User: The target is 4a-hydroxytetrahydrobiopterin dehydratase, or possibly one domain of it, and the binder is a nanobody.

Target sequence: MLLPNGWSEVEGRLMREWTFPDFLQAKAFVDAVSELCEVQQHHAEFHFGWGYAIIESYTHDQQCITQLDIDLATAINQLEVEA

Starting nanobody: QVQLQESGGGLVQPGGSLRLSCSASGSIDSLNLMGWYRQALGKQRELVANINIGGNPNYIDSVKGRFTISRDNAKNMVYLQMNSLKPEDTAVYFCNAFEILYGRSYGVYVYWGQGTQVTVSS

Backbone model:
């Protein structure tokens, strides 16, 4: 299973962190990812604050990382603001 | 207030090609991300490909090397060139766009087309 660029496997979850200049930009990114999750009908977990966001993806009913997580992470990379 | 209109779907034999087009119209500021999703009968909708405003494409594994997404920002068009089509590519294909506003007036707006049928039959 190939991990999308910038993502890591951490404790059985697909995870990536982004940084931003301020809180509003981090929130805008998280809001965009949230809408993307709804579009793909596969949902991540979010942790964010002033200047950062961390996204984790995991398939609960399979209790592992699946292709659904890989597809979501790949789509999220297209929302990326250069780090 | 953005409307998306797909075209280019149809019936094709395995190994064939189709080119999908999607036109965006209305009050458009910026479509930060445009893409194609598909939904086969009895299945959930899945991403096929997307392309950001800078022209950087992304594909799911099952279509890499066979499908090419592109966009024309001046015309607000997105295209999907589908080559080497397989029966498992049979689905309704939907155009999708994200309008993402940053700053004090931030907001995320998601738009969908009506869908165009692609059928690959032996």

Where is the site?

Model: It is a largely helical surface. The nanobody's CDR3 and framework meet the target around E35 and V39, while CDR1 and CDR2 lie near the target's Q78. Numbering is sequential along each chain, with no antibody scheme. All structures and outcomes here are computed predictions, not measurements. Each trial is compared with the parent sequence, the best design so far.

User: What does Y102S, in CDR3, do?

Model: Predicted affinity is about unchanged, so the parent sequence stays. The tyrosine only grazes the target's V81, and serine makes no lasting contact, though binder Y106 gains one with target L24. Tyrosine seems to contribute little here.

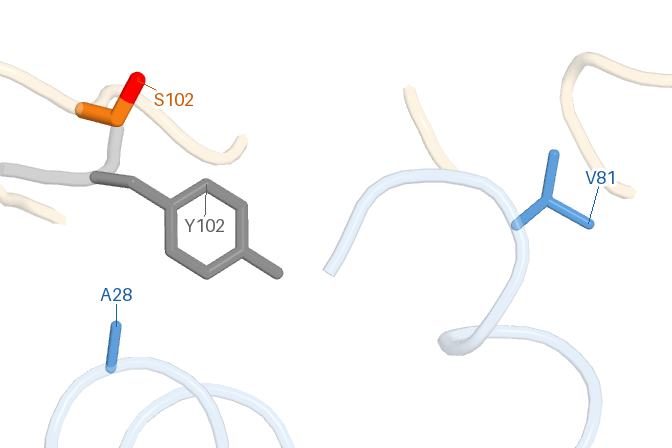
Y102S near target A28 and V81, with the old side chain gray, the new one orange and target residues blue. The close-ups each come from a single predicted structure, whose polar contacts are dashed; the discussion ignores those that don't recur across predictions.

User: And F98T, in the same loop?

Model: It is inferior by the score. Phenylalanine rests against the target's E35, L36 and V39, and with threonine the model cannot place the nanobody reliably. A small, polar side chain probably leaves that largely hydrophobic patch uncovered.

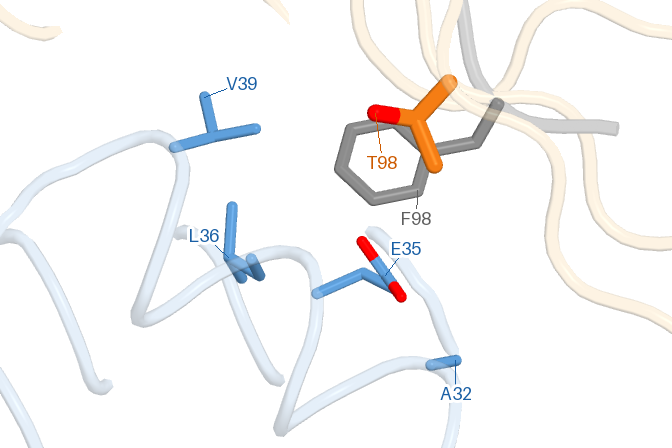
F98T with target E35, L36 and V39.

User: How does Y59H+Y102H fare?

Model: The pair is less likely to bind, by the model. Y59, in CDR2, has no steady contact, and Y102 only brushes target V81. Those contacts do not explain why the binding geometry becomes uncertain.

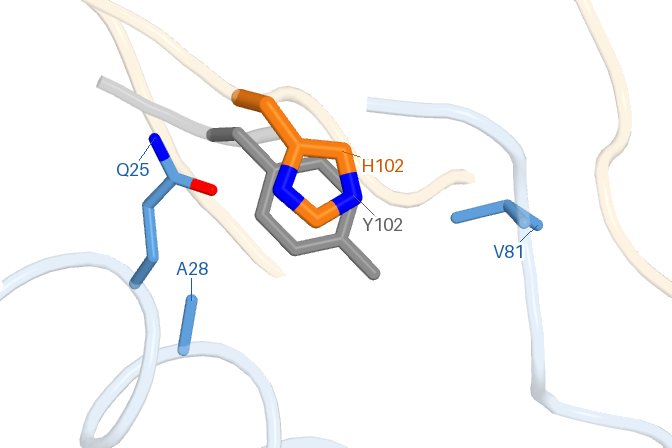
Y102H with target Q25, A28 and V81.

User: What about N50L+G103K+Y106R?

Model: Predicted affinity falls, and no dependable complex emerges. In the parent sequence, CDR2's N50 lies against target Q78, G103 has no regular partner, and Y106 skims target K27 and D31. Losing the polar asparagine or adding two positive charges to CDR3 could be responsible.

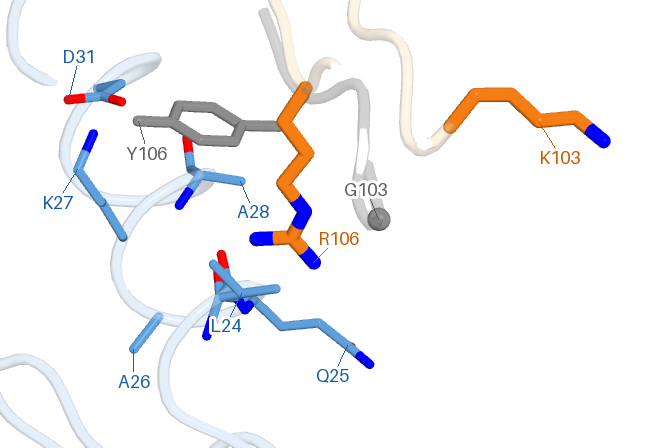
Y106R and G103K laid onto the earlier pose, near target K27, A28 and D31.

User: Next is F98G+Y102F+Y106K.

Model: This variant is inferior by the score, and its placement is uncertain. Glycine removes the ring covering target E35, L36 and V39, while the two tyrosines have only slight contacts to lose. Position 98 is the natural suspect, given F98T, but it is not isolated here.

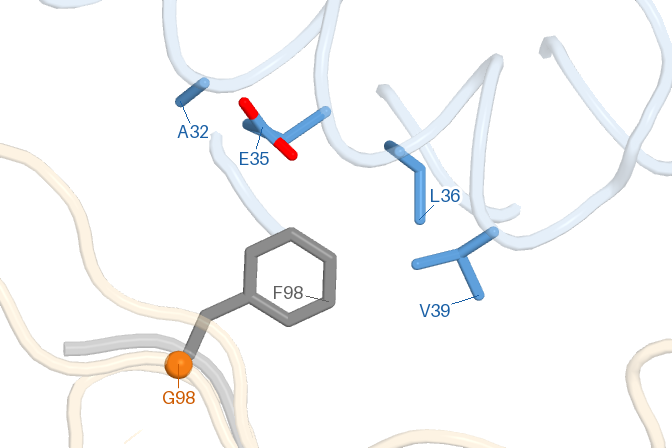
F98G laid onto the earlier pose, beside target E35, L36 and V39.

User: What happens with N58K+F98L+Y106G?

Model: The model finds it less likely to bind and settles on no clear arrangement. Lysine puts a charge where CDR2's N58 meets target T74 and Q78, leucine shrinks the side chain facing target L36 and V39, and glycine may loosen CDR3. Any of these could contribute.

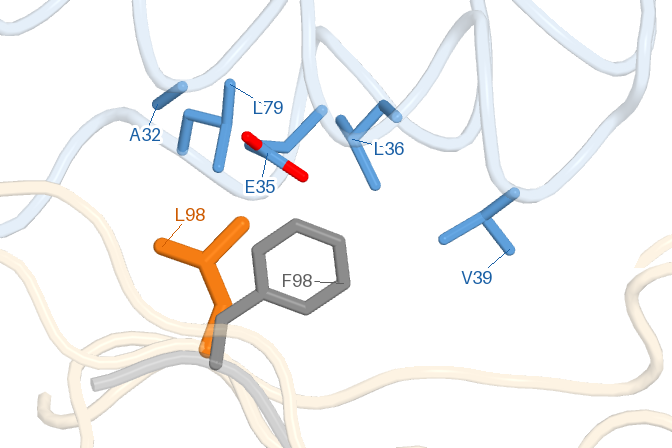
F98L with target L36, V39 and L79.

User: And N52L+N56Y+Y106R?

Model: Predicted affinity falls, with the docking left in doubt. Both CDR2 asparagines lightly touch target Q78, and Y106 is just as marginal at target K27 and D31. Such faint contacts offer no clear explanation.

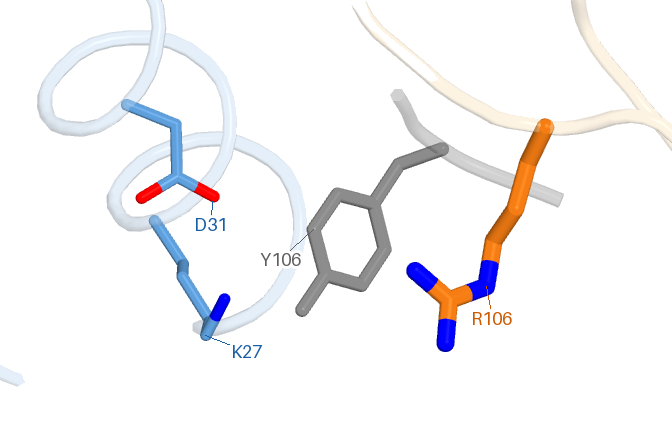
Y106R laid onto the earlier pose, near target K27 and D31.

User: How about N52Q+F98L?

Model: It is inferior by the score, again without a trustworthy pose. Glutamine lengthens a side chain at the edge of target Q78. Leucine stays hydrophobic but may not cover target E35, L36 and V39 as a flat ring does, although it is never tested alone.

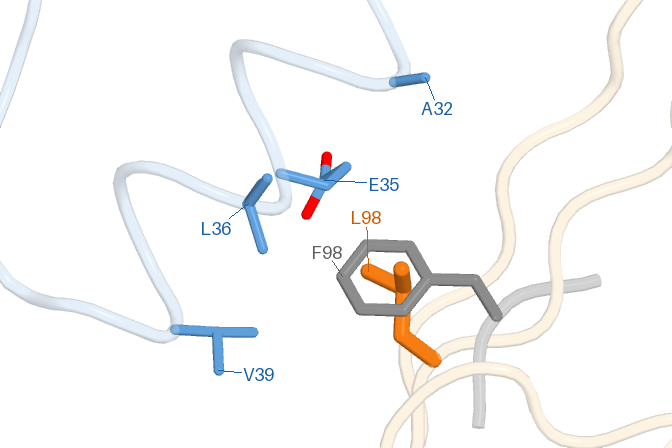
F98L with target E35, L36 and V39.

User: What does N52D+N58V+L101M give?

Model: Predicted affinity rises, and this becomes the parent sequence. Binder D52 sits more firmly against target Q78 and reaches V81, while neighbouring binder I53 gains target V81, E82 and A83. V58 keeps the contacts with target T74 and Q78, whose side-chain carbons may suit valine. M101, like the leucine before it, has no steady contact. The new contacts centre on CDR2, but no single mutation can be credited.

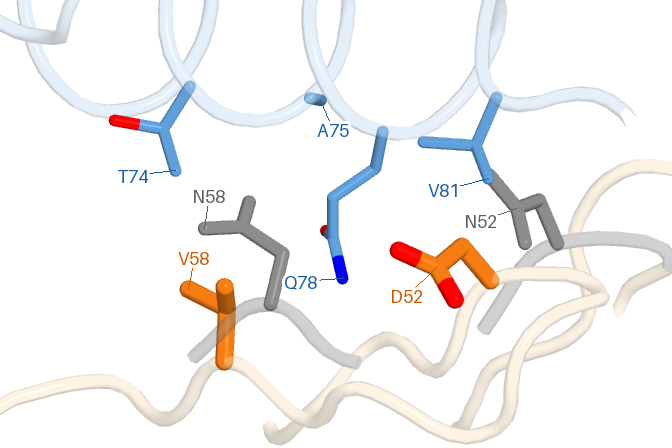
N58V and N52D with target T74, Q78 and V81.

User: What about N50T+P57V+Y106T?

Model: By the model, it is far less likely to bind, and no reliable pose remains. In the parent sequence, N50 grazes target Q40, A75 and Q78, P57 brushes target Q78, and Y106 leans on target A28. Replacing proline might also disturb CDR2's shape, but the effects cannot be separated.

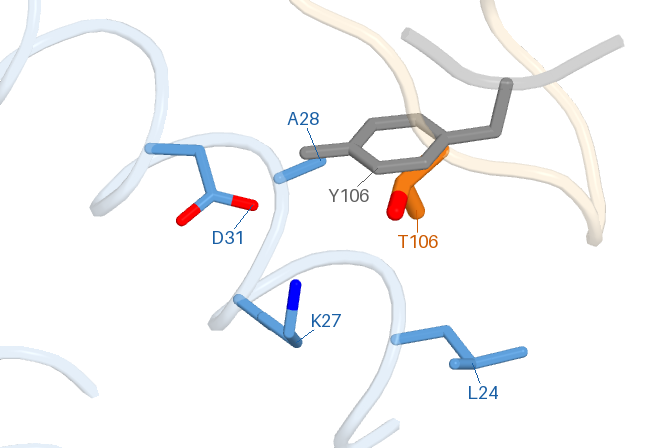
Y106T with target L24, K27, A28 and D31.

User: And I53S+Y102F?

Model: The pair is superior by the score and is carried forward. Binder 53 trades its contacts with target V81, E82 and A83 for backbone and side-chain hydrogen bonds to target E80, whose backbone also bonds with binder N32. F102 settles against target A28 and V81, nonpolar partners that the tyrosine was not holding. There are costs: binder D52 leaves target Q78 and V81 and nears the like-charged E80, and binder I100 loses target L79. Either mutation, or both, could drive the gain.

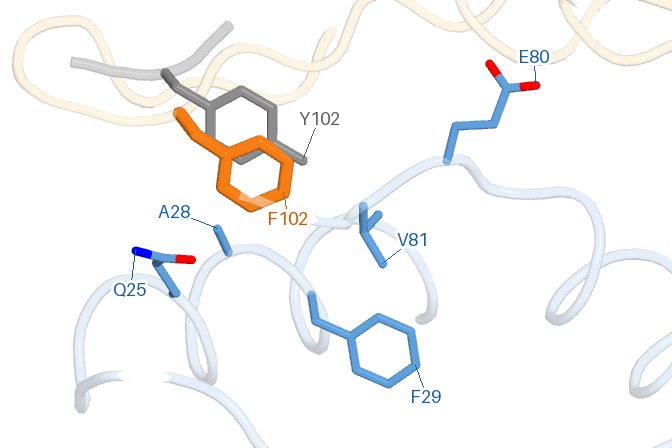
Y102F with target A28, F29 and V81.

User: What does L33Q, in CDR1, do?

Model: Predicted affinity falls sharply. Leucine nestles against target Q78 and L79, and with glutamine the model loses confidence in the complex. A polar amide is probably a poor partner for the target's leucine.

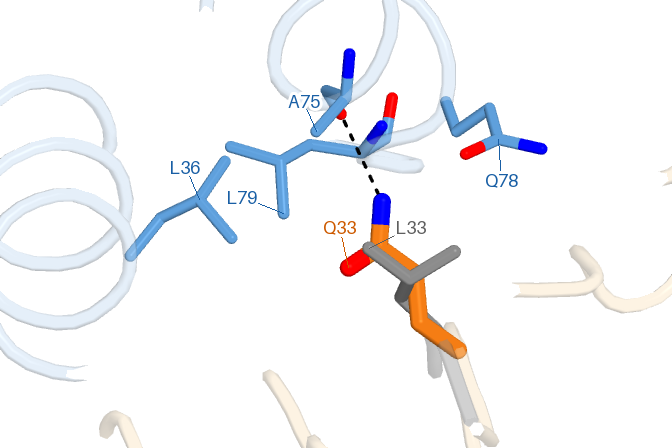
L33Q with target Q78 and L79.

User: How does S53I+F98W turn out?

Model: It is far inferior by the score, with no convincing placement. Isoleucine removes the hydroxyl that bonds to target E80, and tryptophan may be too bulky where phenylalanine fits target E35, L36, V39 and L79. An earlier parent sequence accommodates I53, which points toward tryptophan without proving it.

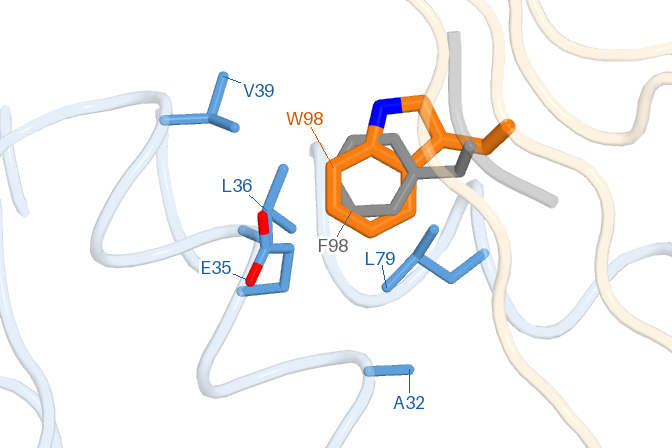
F98W with target E35, L36, V39 and L79.

User: What about Y106R alone?

Model: It is about as likely to bind, by the model, and is not kept. Tyrosine's contact with target A28 gives way to arginine's light touch on L24 and A28, while binder V110 gains target V39. The position seems tolerant, so the earlier losses involving Y106R may stem from the accompanying mutations, though the parent sequence differs.

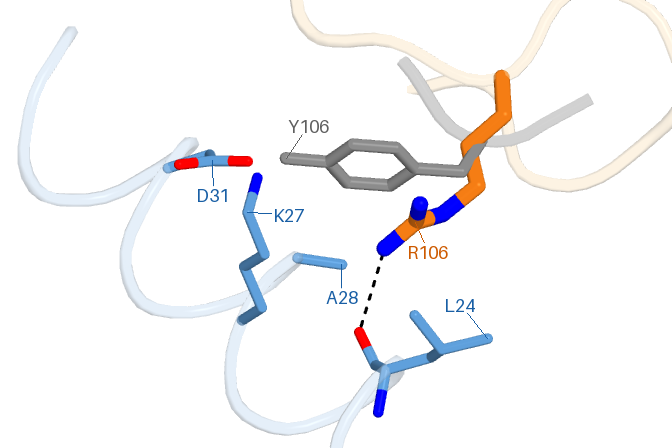
Y106R with target L24 and A28.

User: Next is N50D+Y106N.

Model: Predicted affinity falls steeply, and the pose becomes unreliable. Aspartate brings a charge to where N50 skirts target Q40, A75 and Q78, and asparagine replaces the ring on target A28. Since position 106 accepts arginine, a poorly accommodated charge at 50 is plausible but unproven.

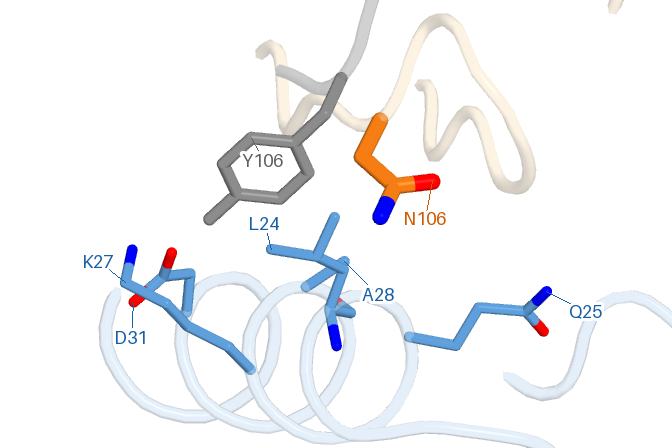
Y106N with target L24, Q25 and A28.

User: And N50F+N96L?

Model: This pair is much less likely to bind, by the model, which finds no secure fit. N50 lies close to target Q40, A75 and Q78, and CDR3's N96 just reaches target V39. Larger hydrophobic side chains may crowd these spots or disturb the nanobody's own loops.

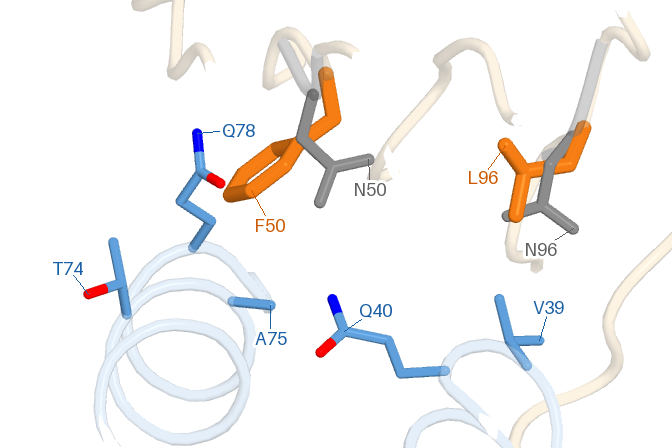
N50F and N96L laid onto the earlier pose, near target V39, Q40 and Q78.

User: What does V108T, in CDR3, do?

Model: It is superior by the score and becomes the parent sequence. Threonine keeps valine's contacts with target A32 and E35 but drops D31. Elsewhere, binder I100, Y106 and V110 gain target L79, Q25 and V39 respectively, while binder N32 lets go of target E80. A side chain of similar shape with a hydroxyl may suit this acidic edge and let CDR3 settle.

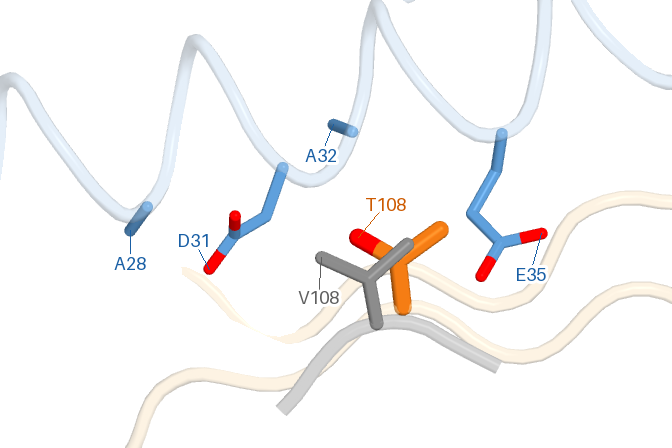
V108T with target D31, A32 and E35.

User: How does G54R+F102Y fare?

Model: Predicted affinity falls, so the parent sequence stands. In CDR2, arginine turns glycine's slight contact with target E80 into a salt bridge, and binder N32 regains that residue too. However, F102 touches target F20, Q25, A28, F29, V81 and E82, whereas tyrosine retains only V81, and binder I100 loses target L79. The added hydroxyl may fit this largely nonpolar pocket poorly, though losing glycine could also matter.

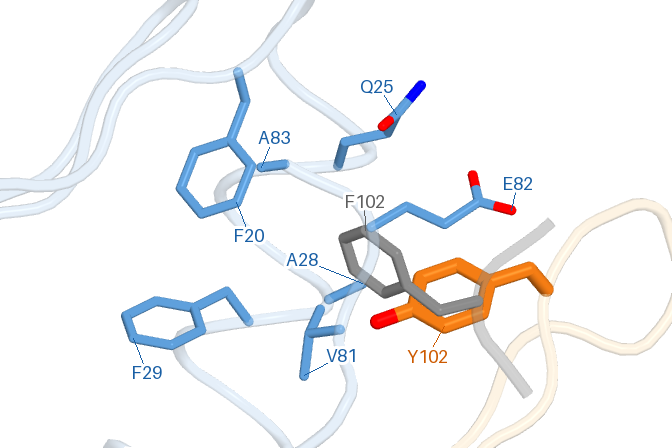
F102Y with target F20, A28, F29 and V81.

User: Which design is best overall?

Model: The one carrying N52D+I53S+N58V+L101M+Y102F+V108T. It is far superior to the start by the score, and its predicted interface is moderately confident.

Final nanobody: QVQLQESGGGLVQPGGSLRLSCSASGSIDSLNLMGWYRQALGKQRELVANIDSGGNPVYIDSVKGRFTISRDNAKNMVYLQMNSLKPEDTAVYFCNAFEIMFGRSYGTYVYWGQGTQVTVSS

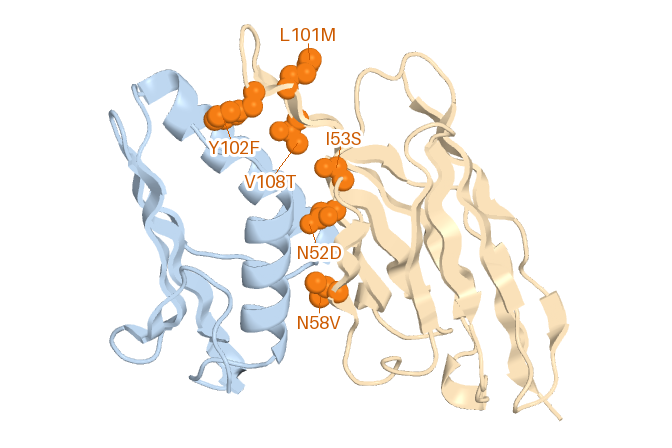
The whole final complex, with the target pale blue, the binder pale orange and side chains that differ from the start as orange spheres.

User: What does this target want from a binder?

Model: The predictions favor a hydrophobic centre: binder F98 against target L36, V39 and L79, and binder L33 against target Q78 and L79, supported by I100 and framework Y37 and W112. They also favor phenylalanine at binder 102, by target F20, A28, F29 and V81.

At the acidic edges, they favor small hydroxyl side chains, with binder S53 bonding to target E80 and binder T108 beside target E35. Binder D52 and V58 belong to the best design, but are only introduced together, and D52 sits near a like charge.

The predictions argue against polar replacements at binder 33 and 98. Every variant that replaces F98 or N50 fares worse, though N50 is never changed alone. Binder 106 has some latitude, and a salt bridge to target E80 does not rescue a variant that loses hydrophobic contacts.